The target was an FeS cluster biogenesis domain-containing protein from Carnobacteriaceae.

Target sequence: MFLTLTDTAIERLKKIQEQHSGQIALYYNRITGGYACGIVGTFSLKLLTSPSEELNDTIDSTIGKIAVQKERLNDLSENVVLDYKKSKNSLILRSDAGLINDDVTVLDNDNNKLF

Starting antibody Fv, numbered sequentially along each chain: VH: QVQLVQSGAEVKKPGASVKVSCKAFGYNFTDYNIHWVRQAPGQGLEWVGWILLRRGRTNYAQKFQGRVTMTRDTSISTAYMELSRLRSDDTAVYYCARSYNLLTLFDIWGQGTMVTVSS VL: DIQMTQSPSSVSASVGDRVTIACRASESIFFYLNWYQQRPGKAPQLLIYAADSLASGVPSRFSGSGSGTDFTLTINSLQPEDFATYYCQQSLNEDHTFGGGTKLEIK

All structures and effects on binding described here are a model's predictions, plausible but not measured.

## Variant 1: light-chain Ser91

Changing light-chain serine 91 to tyrosine made predicted binding stronger. In CDR-L3, the serine had formed a backbone hydrogen bond to target Gln23. Tyrosine kept that bond and also rested against the glutamine, while heavy-chain Arg57 gained a hydrogen bond to target Ser21. The larger side chain probably filled space that serine had left open. This variant became the baseline.

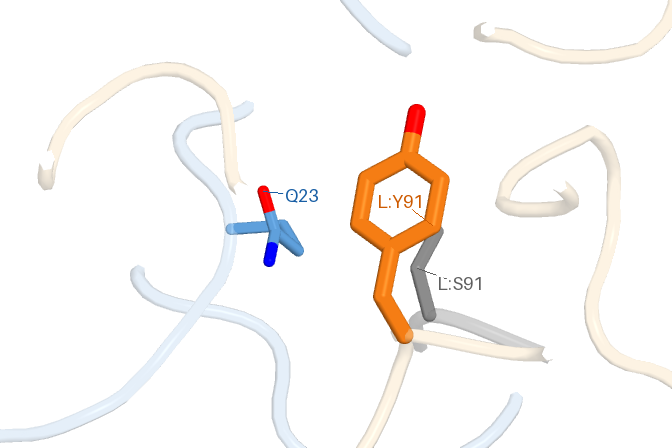
Light-chain serine 91 to tyrosine beside target Gln23, with the old side chain in gray, the new one in orange and the target in blue. Only one of the repeated predictions is pictured each time, with dashes for its possible hydrogen bonds; the text goes by what most predictions agree on, which may be fewer bonds.

## Variant 2: heavy-chain Tyr100 and Asn101

Two heavy-chain substitutions in CDR-H3, tyrosine 100 to aspartate and asparagine 101 to leucine, together gave a better predicted binder. Tyr100 had lain against target Lys14 and hydrogen-bonded to it, whereas aspartate only grazed it. Position 101 went from marginal contact with target Lys14, Gln17 and Glu18 to close contact with Lys14. Heavy-chain Arg57 also gained a hydrogen bond to the backbone of target Glu18.

Leucine may have suited the lysine's hydrocarbon stem, and aspartate its positive charge, but neither substitution was tested alone. Both were carried forward.

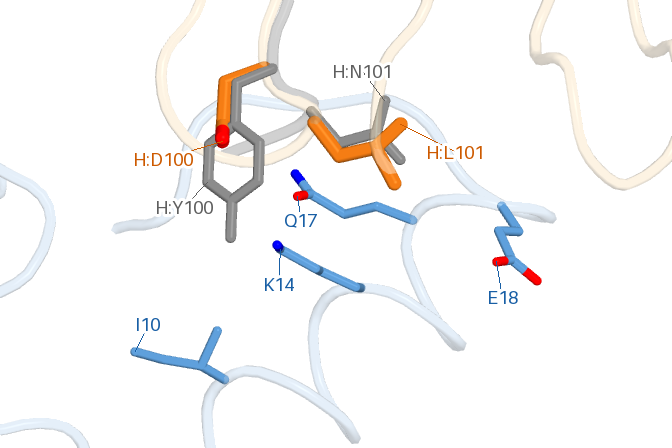
Heavy-chain tyrosine 100 to aspartate and asparagine 101 to leucine, with target Ile10, Lys14, Gln17 and Glu18.

## Variant 3: light-chain Leu92

Predicted binding weakened when light-chain leucine 92 was changed to tyrosine. This CDR-L3 leucine had lain along target Thr49, Ser50 and Pro51. Tyrosine retained only Pro51 and added a hydrogen bond to the backbone of target Ser52.

Contacts shifted elsewhere too. Heavy-chain Leu52 left target Glu18, and heavy-chain Arg57 traded its hydrogen bonds to target Glu18 and Ser21 for one to the Gln19 backbone. The bulky ring may have displaced the antibody enough to outweigh the new contacts. Leucine was kept.

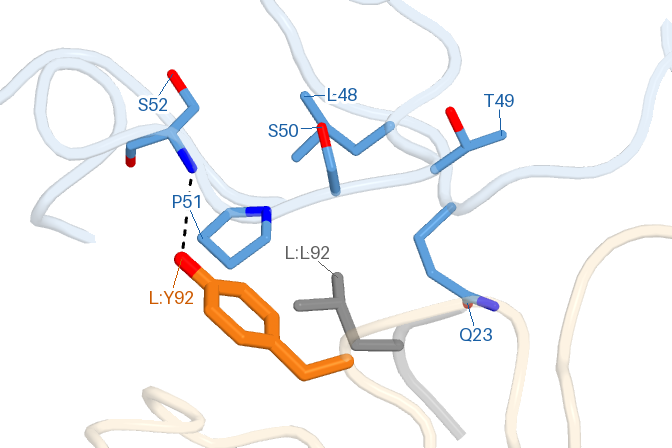
Light-chain leucine 92 to tyrosine, with target Gln23 and Leu48 through Ser52.

## Variant 4: light-chain Leu92

Changing light-chain leucine 92 to aspartate produced a far poorer predicted binder and was not carried forward. The complex could not be modelled reliably, so the new contacts were unknown. A plausible cause was the cost of burying a charge where leucine had covered the uncharged target loop from Thr49 to Pro51.

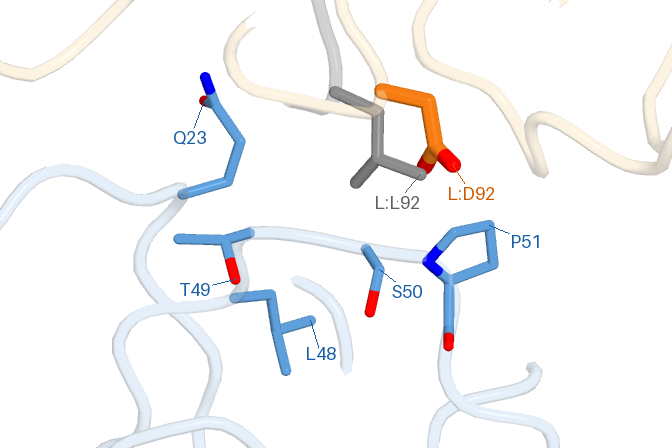
Light-chain leucine 92 to aspartate, with target Gln23 and Leu48 through Pro51.

## Variant 5: light-chain Leu92

With light-chain leucine 92 changed to valine, predicted binding was weaker than the baseline's. Valine still met target Ser50 and Pro51 but no longer reached Thr49. Taken with tyrosine and aspartate, this suggested a preference for a nonpolar side chain longer than valine and less bulky than an aromatic ring. Leucine again stayed.

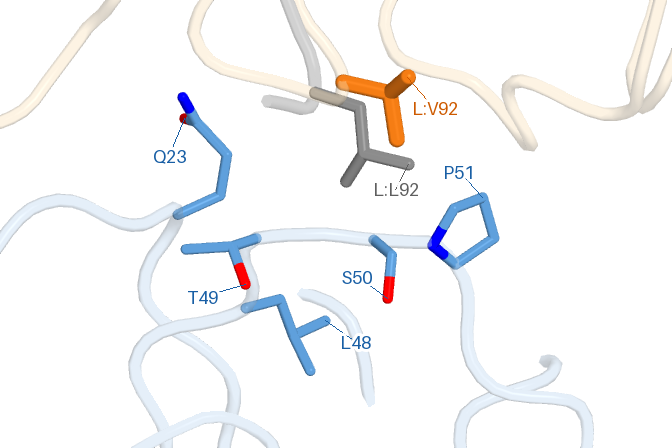
Light-chain leucine 92 to valine, with target Gln23 and Leu48 through Pro51.

## Variant 6: light-chain Asp52

The substitution of light-chain aspartate 52 to serine, in CDR-L2, weakened predicted binding. A salt bridge to target Lys65 gave way to a hydrogen bond with the same residue. A neutral hydroxyl presumably could not replace the attraction between opposite charges, and the baseline retained aspartate.

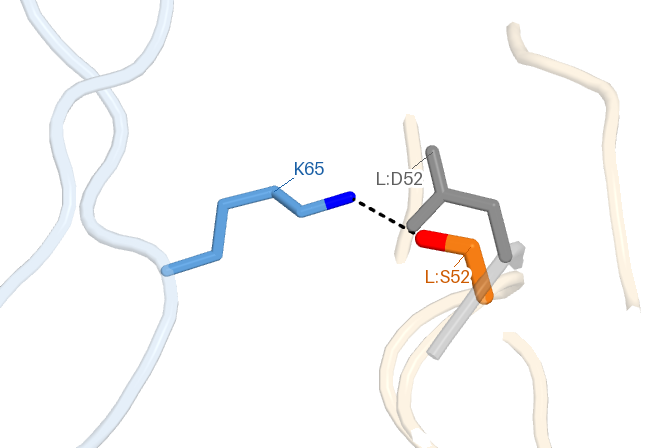
Light-chain aspartate 52 to serine, with target Lys65.

## Variant 7: heavy-chain Arg55

Changing heavy-chain arginine 55 to histidine left predicted binding about the same. The CDR-H2 arginine had only brushed target Glu18 and Gln19, while histidine sat against Glu18 and hydrogen-bonded to it. However, heavy-chain Leu102 lost contact with target Ile63, which may have offset the local gain. The substitution was not adopted.

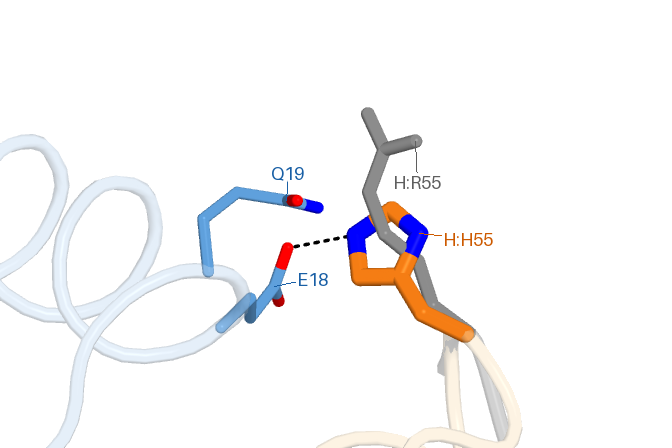
Heavy-chain arginine 55 to histidine, with target Glu18 and Gln19.

## Variant 8: light-chain Tyr32

A change of light-chain tyrosine 32 to phenylalanine, in CDR-L1, gave a poorer predicted binder. Both rings lay against target Gln23 and Leu48, so the contacts did not explain the difference. The hydroxyl may have suited the polar surroundings of the glutamine, although no hydrogen bond was identified. Tyrosine remained in the baseline.

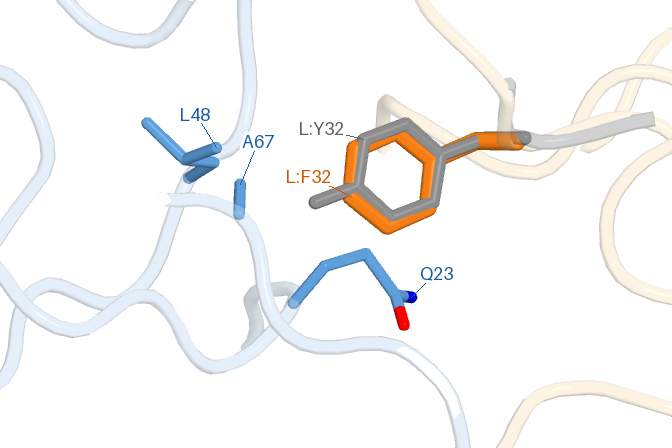
Light-chain tyrosine 32 to phenylalanine, with target Gln23, Leu48 and Ala67.

## Variant 9: heavy-chain Arg57

Predicted binding hardly moved when heavy-chain arginine 57 was changed to tyrosine. From CDR-H2, arginine had hydrogen-bonded to target Ser21 and the backbone of Glu18. Tyrosine instead leaned on target Glu18 and Gln19, and heavy-chain Arg55 also settled against Glu18. Added surface contact appeared to compensate for the lost hydrogen bonds. The baseline was unchanged.

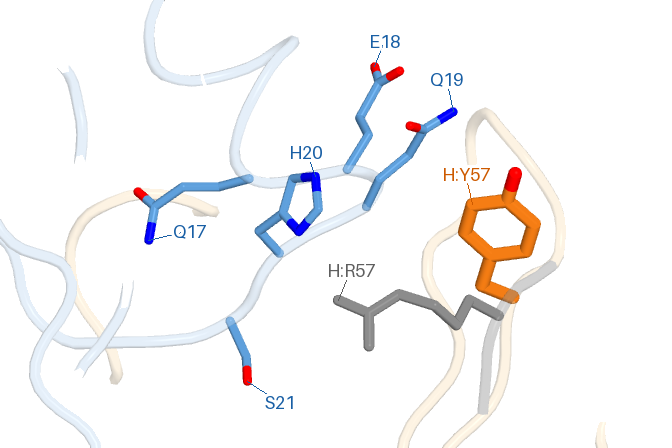
Heavy-chain arginine 57 to tyrosine, with target Gln17 through Ser21.

## Variant 10: heavy-chain Leu103 and light-chain Asn93

Changing heavy-chain leucine 103 to lysine along with light-chain asparagine 93 to glycine gave a comparable predicted binder. In CDR-H3, lysine contacted target Ile63 as leucine had, probably through its hydrocarbon stem. In CDR-L3, glycine was in only faint contact with target Thr49, like the asparagine before it.

Heavy-chain Leu102 gained contact with target Gln17, and light-chain Leu92 with target Leu48, but light-chain Glu94 lost its hydrogen bond to target Ser21. The effects of the substitutions could not be separated, and neither was kept.

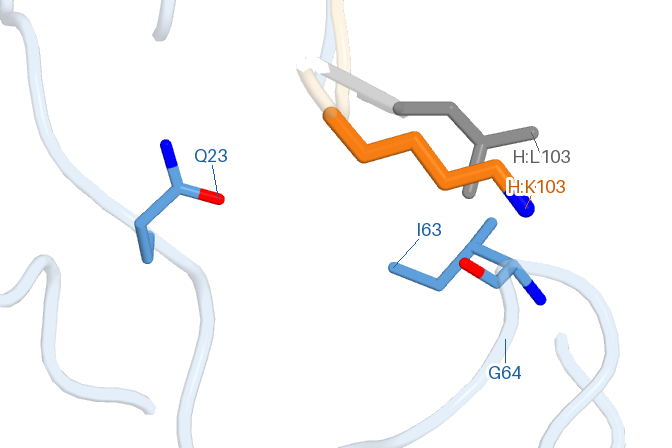
Heavy-chain leucine 103 to lysine, with target Gln23, Ile63 and Gly64.

## Variant 11: heavy-chain Leu52

The substitution of heavy-chain leucine 52 to histidine made no appreciable difference to predicted binding. Either CDR-H2 side chain rested on target Glu18, and with histidine present, heavy-chain Arg55 did so too. The position seemed to accept a polar ring as readily as an aliphatic group. Leucine was retained.

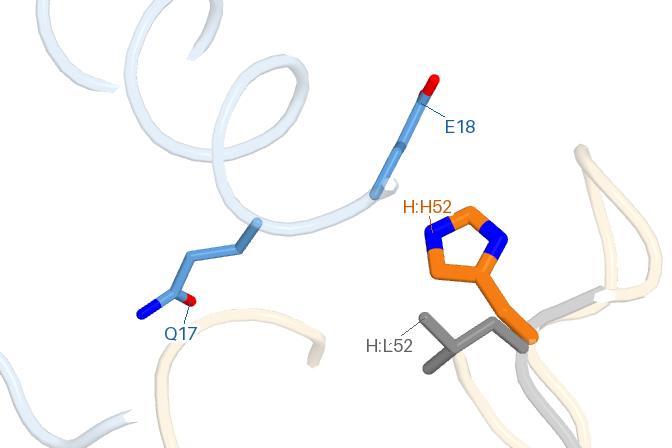
Heavy-chain leucine 52 to histidine, with target Gln17 and Glu18.

## Variant 12: light-chain Tyr91

After light-chain tyrosine 91 was changed to phenylalanine, predicted binding stayed level with the baseline. Phenylalanine preserved both the backbone hydrogen bond and the close contact with target Gln23, although light-chain Phe30 drew away from target Leu55 and light-chain Tyr32 from target Leu48. The earlier advantage over serine therefore probably came from the ring, with little help from the hydroxyl. Tyrosine stayed in place.

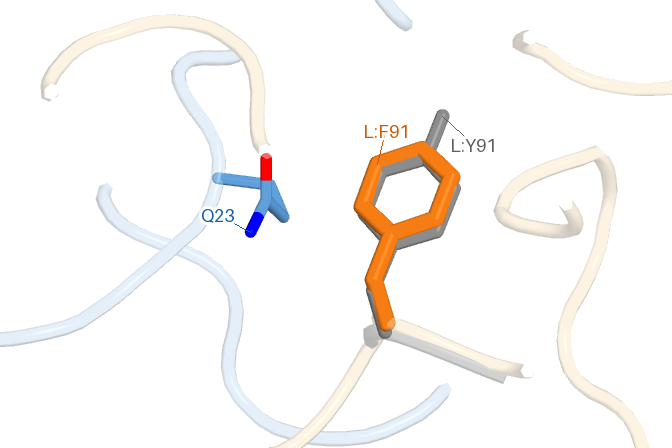
Light-chain tyrosine 91 to phenylalanine, with target Gln23.

## Variant 13: light-chain Asn93

Changing light-chain asparagine 93 to threonine yielded a better predicted binder. Both residues only skimmed target Thr49. In the heavy chain, Leu102 gained contact with target Gln17 but lost Ile10 and Ile63, and Leu103 also parted from target Ile63. These contacts did not account for the gain, though the branched threonine might have steadied CDR-L3. The variant became the baseline.

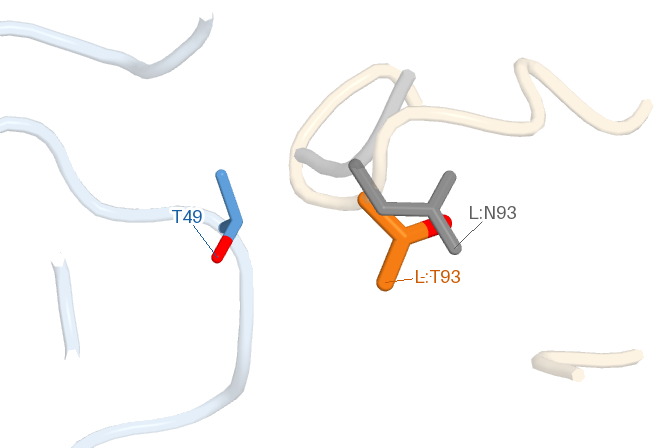
Light-chain asparagine 93 to threonine, with target Thr49.

## Variant 14: heavy-chain Arg54

Predicted binding was essentially unaltered by changing heavy-chain arginine 54 to lysine in CDR-H2. Lysine maintained the salt bridge and close contact with target Glu18, and heavy-chain Arg55 came to lie against the same glutamate. Either positive side chain appeared to serve, and arginine was kept.

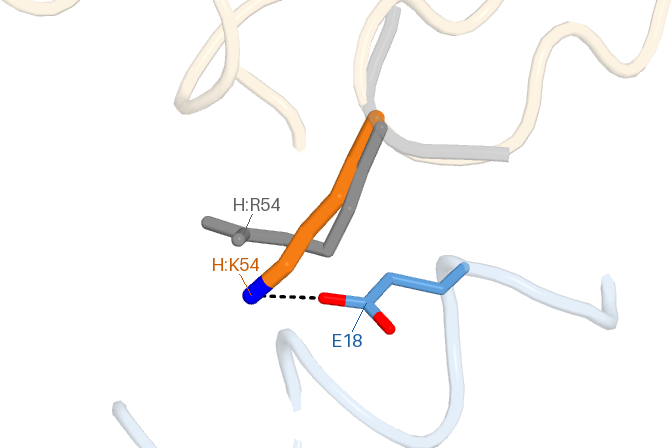
Heavy-chain arginine 54 to lysine, with target Glu18.

## The final design

The best design was variant 13, a far better predicted binder than the starting antibody. It combined light-chain serine 91 to tyrosine and asparagine 93 to threonine with heavy-chain tyrosine 100 to aspartate and asparagine 101 to leucine.

Final sequence: VH: QVQLVQSGAEVKKPGASVKVSCKAFGYNFTDYNIHWVRQAPGQGLEWVGWILLRRGRTNYAQKFQGRVTMTRDTSISTAYMELSRLRSDDTAVYYCARSDLLLTLFDIWGQGTMVTVSS VL: DIQMTQSPSSVSASVGDRVTIACRASESIFFYLNWYQQRPGKAPQLLIYAADSLASGVPSRFSGSGSGTDFTLTINSLQPEDFATYYCQQYLTEDHTFGGGTKLEIK

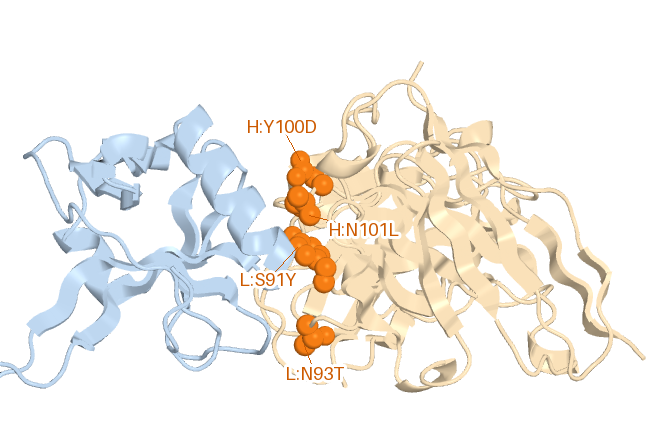
The final complex, with the target in pale blue, the antibody in pale orange and the side chains that differ from the start as orange spheres.

## What the predictions favored

In the light chain, the predictions favored an aromatic ring at position 91 against target Gln23, tyrosine at 32 against target Gln23 and Leu48, and leucine at 92 on target Ser50 and Pro51. They also favored a negative charge at 52 opposite target Lys65 and, for unclear reasons, threonine at 93. Light-chain Phe30 and Phe31 covered the target strands around Thr58 and Ala67, and light-chain Glu94 hydrogen-bonded to target Ser21, but these positions were never varied.

In the heavy chain, the predictions favored Asp100 and Leu101 as a pair near target Lys14, with the unvaried Leu102 lying along the same target helix. The region around target Glu18 was more tolerant. Heavy-chain position 54 supplied a salt bridge with either arginine or lysine, and histidine at 52 or 55, or tyrosine at 57, made little difference.

The substitutions to avoid all lay in the light chain: removing the charge at 52, removing the hydroxyl at 32, and replacing Leu92 with a shorter, aromatic or acidic residue. Aspartate at 92 caused the largest loss of predicted binding.